A tryptophan forms the floor of the hydrophobic pocket of FKBP1A, the peptidyl-prolyl isomerase known for binding FK506 and rapamycin. An antibody Fv was designed against this pocket and the loop beside it. Every structure and outcome here is a computed prediction, not a laboratory measurement.

Target: MGVQVETISSGDGRTFPKRGQTCVVHYTGMLEDGKKFDSSRDRNKPFKFTLGKQEVIRGWEEGVAQMSVGQRAKLIISPDYAYGATGHPGIIPPHATLVFDVELLKLE

Starting Fv: VH: EVQLQQSGPELVKPGASVKISCKTSGYLSRSAGFYWVKQSLGKSLEWIGGNLLMFDIATYKQFFKGKATLTVDKSSSTAYMELRSLTSEDSAVYYCARTNSGDEPGKEFWGQGTSVTVSS VL: DIVMTQSQKFMSTSVGDRVSVTCKSSQNIKNAVAWYQQKPGQSPKALIYSASTRASGVPDHFTGSGSGTDFTLTISNVQSADLAEYFCQQRSSSGLTFGGGTKLEIK

Folding the sequences together gives this model.
């Protein structure tokens, strides 16, 4: 399925990211078993990326695009929309499904 | 073909720091990352840590937290490892490696290695 | 940490032979094993990932097998260019660890 978006808290329901806009988010990235591998909240610094510029994995491109400003959601991302068969040695295992808790704070 | 060029050998005194560079050719995709490996004389390879390029942050093996700092400068396509508070046990060859999880699964690109010698 | 053990430190063989390098993990890691070749004076080169899949560009006389805790790299029809040290590596979510290496000498 690529990416599933499960709402945790609703956003405004009308302001969605467009290609070329900078998304400002907080996230926590986990393996399927719940093991955290990264979090912007631990750094107390929002993460920024520009939609449509291939700065993030495909699951984020398609998943965050479905979120409205203020929404917090769980993104469940299949391996082919993440790091695939290779993963990244020492951090992401091969064939890993990833779970992200993402909050879309604002667009710039 | 992708190539990784590491900075040259380092001879340093105990207590000093060293910063090793690793410049990659080719495009860095959103699923790219770097990782670093230590190889001491007569010993196996040790993973130090790595970066997921997307998030611009490093993950470390516990032993190397506080010893190593891993960064990436995307504009110059260069990964860096700084080793601090050097002791003779840090003398080794250090390799950077880059994964390519896109079109060529399982293929990795490795730098030529950087020899670090810590002596009084 | 998951310990990877290569019980044979050295192996000697002849061109044309078949040789098997073994590796045992301290716990079940399914197929999360890679094999590396390091020729004298060179950096490591990835040969096998996911226990049995050859990395792009790797000759087919290298084959990987095994699952769970017992893994084997088989080199059939050994060539003089196969003079190298061979390392197994686990790639599970517990971080990376390498075996101690097996040096292959060609007579």

Binder residues carry H: for the heavy chain or L: for the light chain, and target residues have no prefix. Numbering is sequential along each chain, not by an antibody scheme.

In the starting model, CDR-H2 reached into the pocket, with H:M54 against V56, I57 and W60, and H:F55 against Y27 and F100. Both chains met the neighbouring loop around H88 and P89. The best design at any point, called the working design, was the parent and comparison for each variant.

The L:L96→M variant was predicted to bind neither better nor worse than the working design. Leucine in CDR-L3 had rested on P89 and G90, while methionine kept only P89, and L:S93 picked up P93. Either hydrophobic side chain seemed adequate beside the proline, and the mutation was left aside.

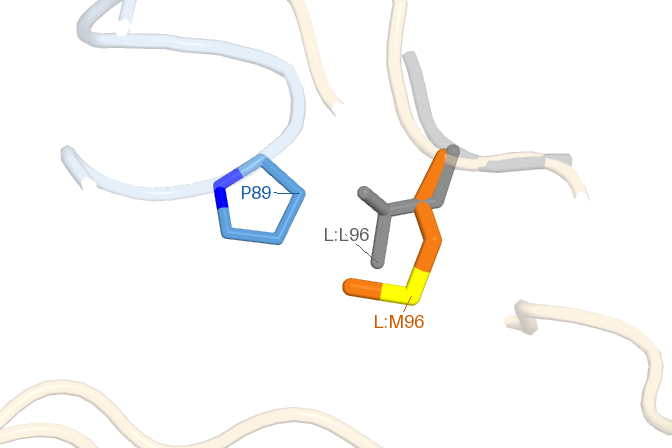
L:L96→M beside P89, with the old side chain gray, the new one orange and target residues blue. Only one of the repeated predictions is pictured each time, with dashes for its possible hydrogen bonds; the text counts only contacts that most of the models share.

Following H:F34→Y + H:Y35→H + H:F55→Y, the complex showed impaired predicted binding. H:Y34 kept its backbone hydrogen bond to H88, H:H35 added another hydrogen bond to H88, and H:Y55 added F37 and D38 to its neighbours. Burying a hydroxyl in the pocket may have been costly, but the mutations were not tested separately.

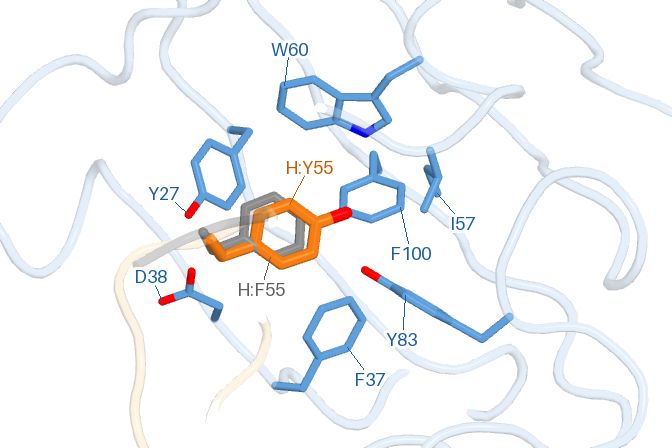
H:F55→Y among Y27, F37, D38, W60 and F100.

With H:I57→L + H:T99→E + L:L96→M, the binder was predicted to bind better, and all three were carried forward. H:L57 kept D38 and traded R43 for I91, a more natural partner for leucine. H:E99 lost the threonine's hydrogen bond to H88, but H:S101 gained one to T86 and L:S92 formed a backbone hydrogen bond with G90. Since L:M96 had been neutral alone, the heavy-chain mutations probably mattered, though neither was isolated.

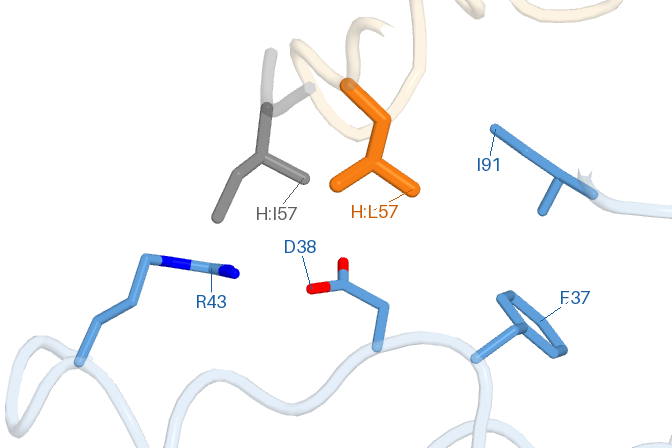
H:I57→L near F37, D38, R43 and I91.

Introduced next, H:S31→A was a predicted improvement and joined the working design. Serine in CDR-H1 had lain against Y83, whereas alanine made no lasting contact. Instead H:A32 took over Y83, and H:G102 in CDR-H3 formed a backbone hydrogen bond with A82. Although some contacts elsewhere lapsed, this resettling of the loops may explain the gain.

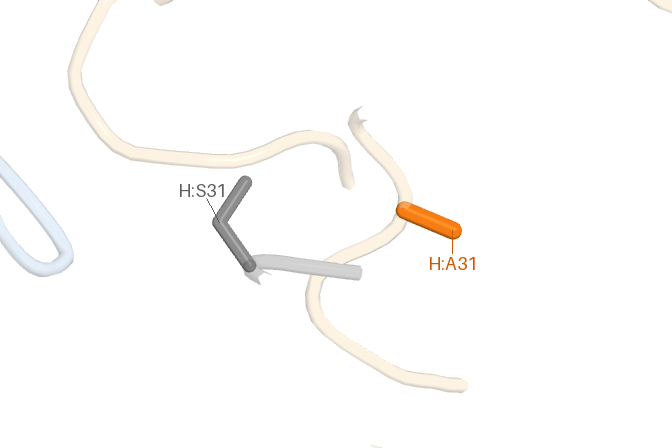
H:S31→A, with no target residue close enough to draw.

The L:G95→P variant looked like a far worse binder in the prediction. Glycine had only grazed P89 and G90, and proline held no contact. Elsewhere H:W47 lost P89 and H:A32 lost Y83. CDR-L3 may need the small size or backbone freedom of glycine here.

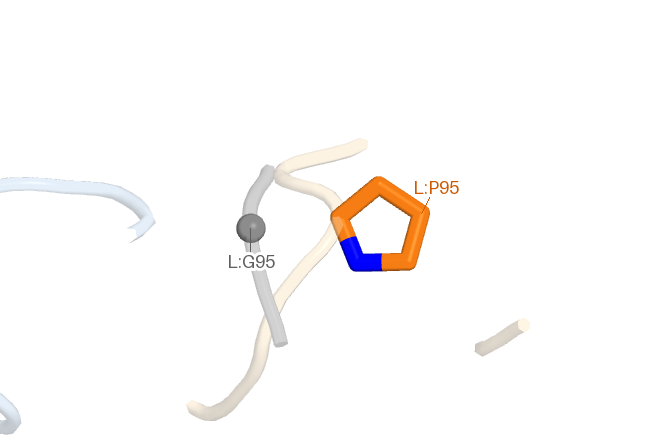
L:G95→P, with no target residue close enough to draw.

After H:S101→T + L:I29→L + L:S93→L, the complex showed improved predicted binding, and this became the working design. H:T101 only brushed the target, and light-chain position 29 made no steady contact before or after. Where L:S93 had touched only P93, leucine spanned the hydrophobic patch of L31, I91 and P93. That is the most plausible source of the gain, though it was not tested alone.

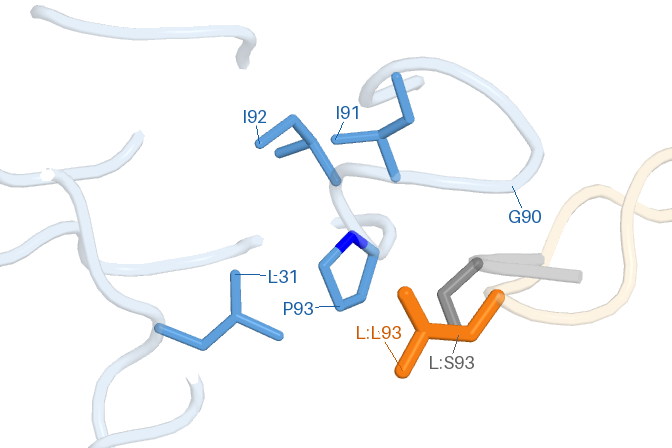
L:S93→L against L31, I91 and P93.

As for H:F55→L + H:T59→Y + L:G95→M, the binder ended up with far weaker predicted binding. H:F55 had by now been touching Y27, F37, Y83 and F100, but leucine reached only Y27 and F47. H:Y59 gained hydrogen bonds to H88 and the P89 backbone, while L:M95 held no contact. Poorer filling of the aromatic pocket and the loss of glycine could each have contributed.

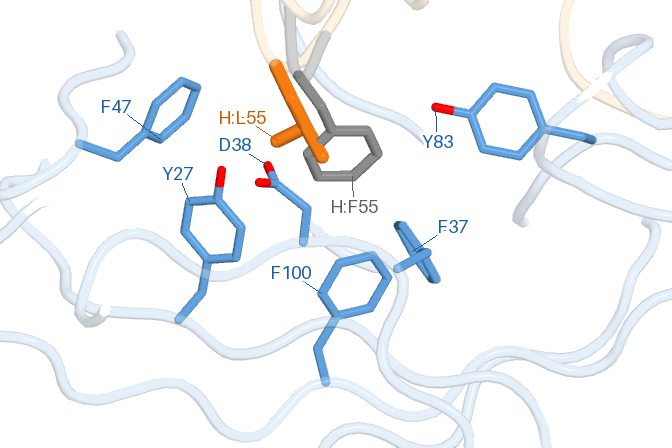
H:F55→L among Y27, F37, F47, Y83 and F100.

In the working design, H:A32→D + H:F34→V + L:G95→P was a large predicted setback. Aspartate gave up the alanine's contact with Y83, and valine, like phenylalanine, scarcely met H88. The bond from L:S92 to G90 also disappeared. Proline had already been very damaging alone, so little could be learned about the other two.

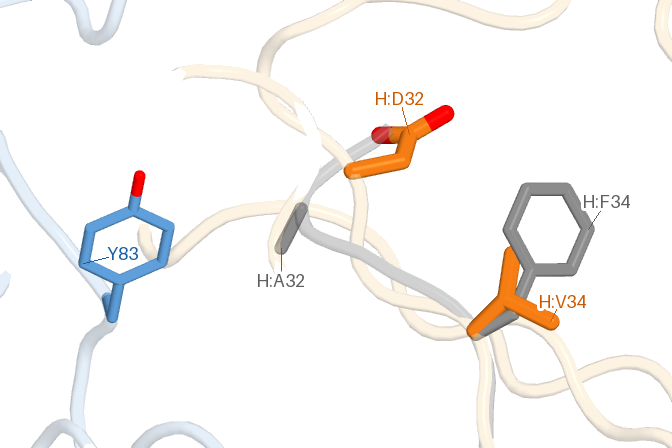
H:F34→V + H:A32→D near Y83.

The H:T59→K + H:D103→A + L:L93→R variant was modelled as a much poorer binder. H:K59 kept I91 and added G90, but H:A103 lost the backbone hydrogen bond to D80. L:R93 left I91 and P93 and placed its positive charge near K35. Lost hydrophobic contact and charge repulsion offer a reasonable, if unproven, explanation.

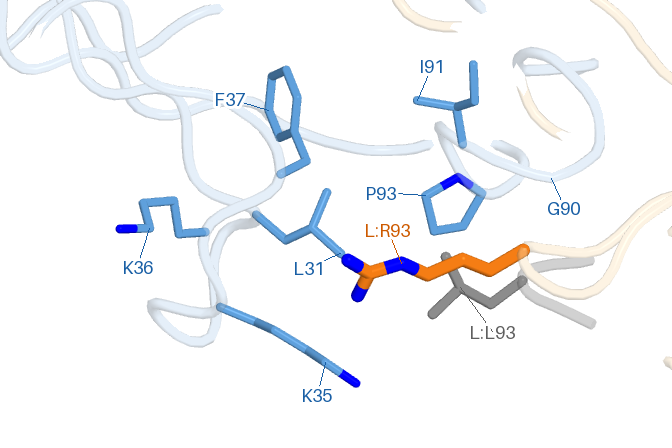
L:L93→R near L31, K35, I91 and P93.

Following H:L57→R + H:E99→Q + H:G102→S, predicted binding was impaired. H:R57 formed a salt bridge with D38, and H:Q99 hydrogen-bonded to G87 and H88. H:S102 bonded to the backbone of D80 and A82, replacing the glycine's backbone-to-backbone link. The contacts do not explain the decline, although new polar bonds must always repay the cost of displacing water.

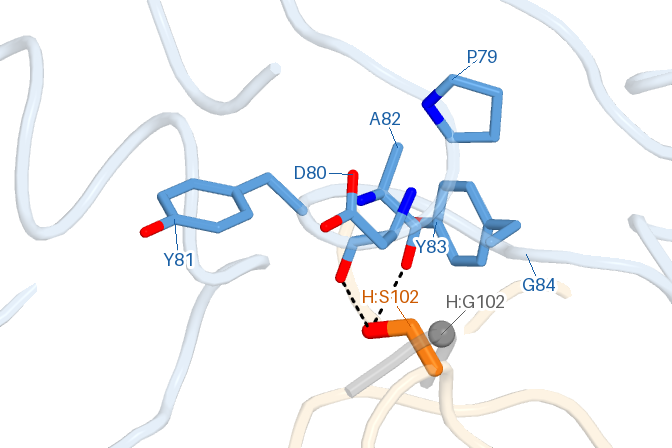
H:G102→S beside D80, A82 and Y83.

With H:G102→K + L:R91→Q + L:L93→I, the binder was expected to bind far worse. Lysine lost the bond to A82 and found no other partner. L:Q91 kept P89 and exchanged packing against T86 for a hydrogen bond to its backbone. L:I93 only skimmed the patch that leucine had covered, suggesting that shape mattered there as well as hydrophobicity.

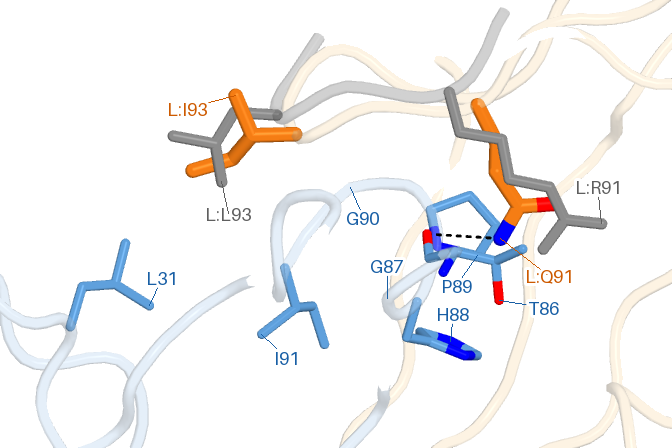
L:R91→Q + L:L93→I near L31, T86, P89 and I91.

Introduced together, H:L52→H + H:L57→F + L:A32→G were a major setback for predicted binding. H:L52 had nestled among Y83, H88 and I91, and histidine gained a hydrogen bond to Y83 but lost I91. H:F57 kept the leucine's partners, while L:G32 lost P94. The two lost nonpolar contacts may have outweighed the new bond.

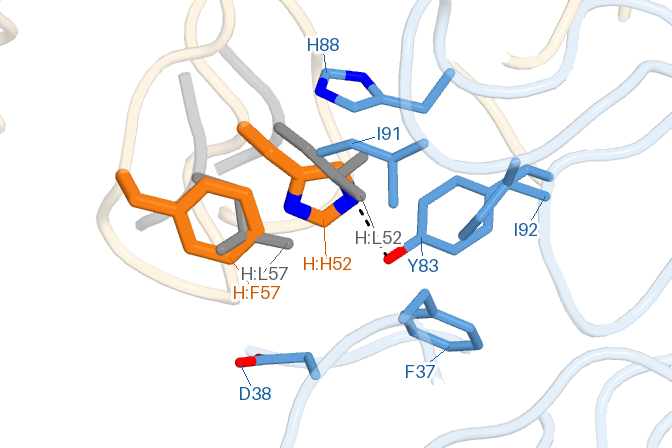
H:L52→H + H:L57→F near D38, Y83, H88 and I91.

The L:R91→M variant looked like a worse binder in the model. Methionine kept the arginine's contacts with T86 and P89 and added H88, so packing does not account for the result. The arginine's charge or polar tip may have served a less direct purpose.

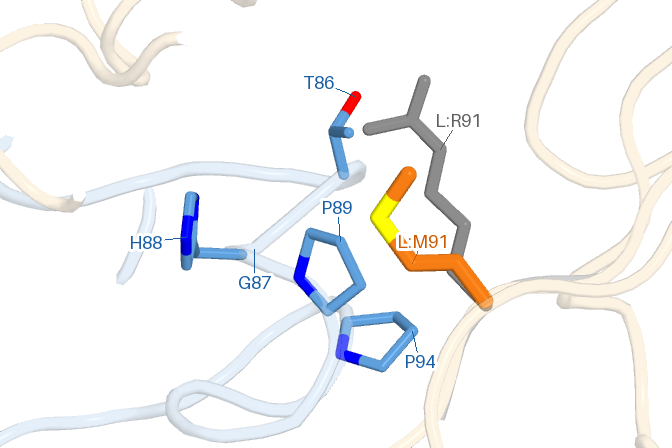
L:R91→M beside T86, H88 and P89.

After H:G102→R, the complex showed weaker predicted binding. Arginine lay against Q54, and the backbone hydrogen bond to A82 was gone. A side chain here probably kept CDR-H3 from settling as it had with glycine.

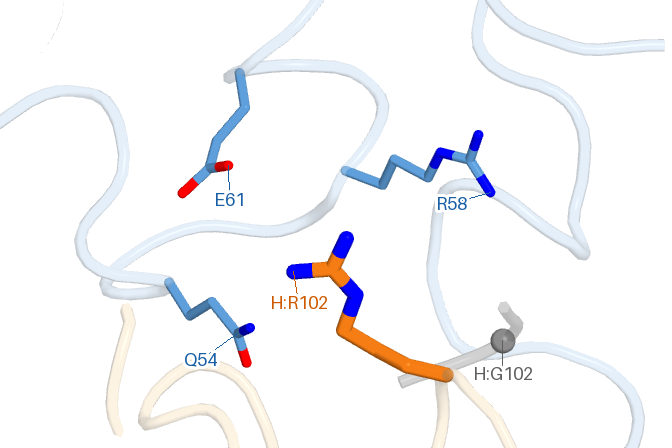
H:G102→R near Q54, R58 and E61.

As for H:A32→L + L:S92→F + L:G95→L, predicted binding ended up far worse. H:L32 lost Y83, L:F92 lost the backbone bond to G90, and L:L95 hardly met G90. L:S94 bonded to G90 instead, but H:G102 came away from A82. Enlarging these small residues seemed to displace the loops, with no single cause identifiable.

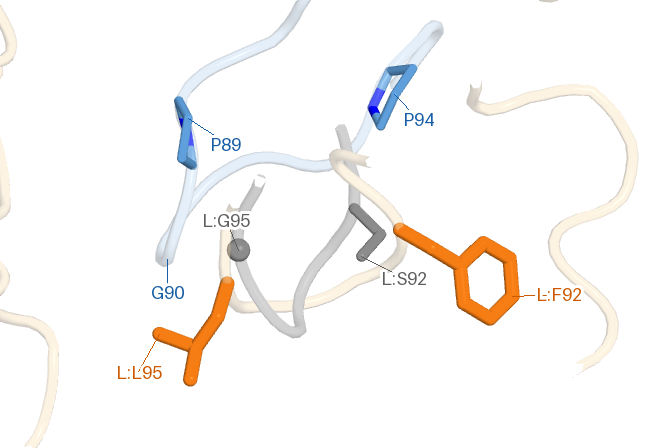
L:S92→F + L:G95→L near P89, G90 and P94.

In the prediction, H:R30→N + H:N51→Y + L:N31→F was a neutral change, and it was not kept. H:N30 loosened the contact with Q54, H:Y51 remained at the fringe of H88, and L:F31 lost the hydrogen bond to H95. These contacts appeared dispensable, unless opposing effects cancelled.

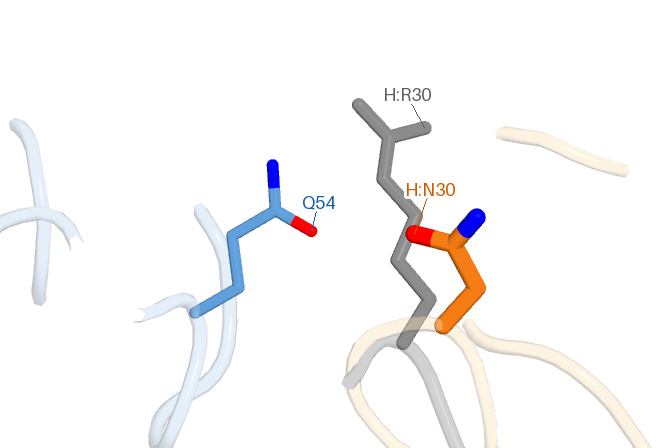
H:R30→N beside Q54.

The H:G102→F variant was predicted to bind worse than the working design. Phenylalanine reached I57 and R58 but forfeited the backbone bond to A82. As with arginine, new side-chain contact apparently could not replace the close fit of glycine.

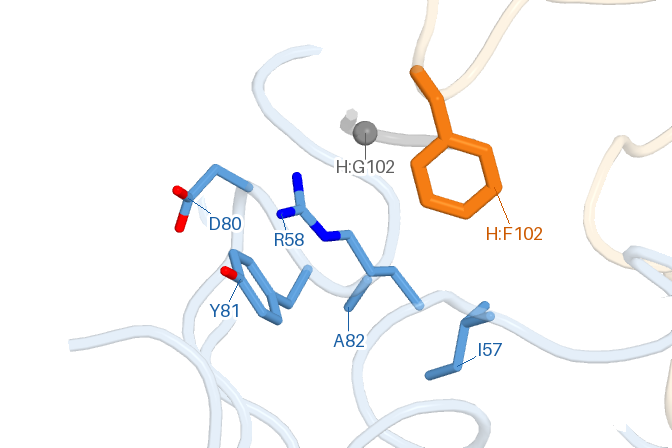
H:G102→F near I57, R58, D80 and A82.

The best design overall therefore carried H:S31→A + H:I57→L + H:T99→E + H:S101→T + L:I29→L + L:S93→L + L:L96→M. It was predicted to bind far better than the starting Fv, with a confidently modelled interface.

Final Fv: VH: EVQLQQSGPELVKPGASVKISCKTSGYLSRAAGFYWVKQSLGKSLEWIGGNLLMFDLATYKQFFKGKATLTVDKSSSTAYMELRSLTSEDSAVYYCARENTGDEPGKEFWGQGTSVTVSS VL: DIVMTQSQKFMSTSVGDRVSVTCKSSQNLKNAVAWYQQKPGQSPKALIYSASTRASGVPDHFTGSGSGTDFTLTISNVQSADLAEYFCQQRSLSGMTFGGGTKLEIK

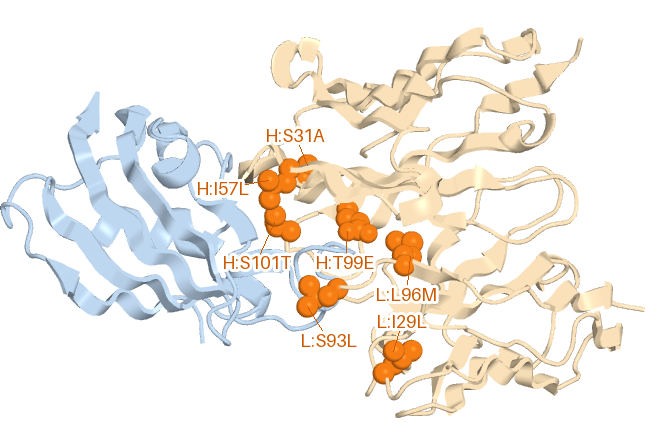
The final complex, with the target pale blue, the binder pale orange and side chains that differ from the start as orange spheres.

Taken together, the predictions favored hydrophobic side chains in and around the pocket: H:F55 among Y27, F37, Y83 and F100, H:L52 and H:L57 against I91, and L:L93 across L31, I91 and P93. These preferences came from combined mutations, and H:M54, which rested on W60, was never varied. P89 accepted leucine or methionine at light-chain position 96, while L:R91 was preferred to methionine beside T86 and P89.

At the rim, the predictions favored small residues and close backbone approach, with H:A32 on Y83, H:G102 bonded to A82 and L:S92 bonded to G90. Alanine was preferred to serine at heavy-chain position 31. Every variant that replaced H:G102 or L:G95 fared worse, so both are best left as glycine. The models also argued against positive charge near K35, and against trading a snug nonpolar fit for extra hydrogen bonds.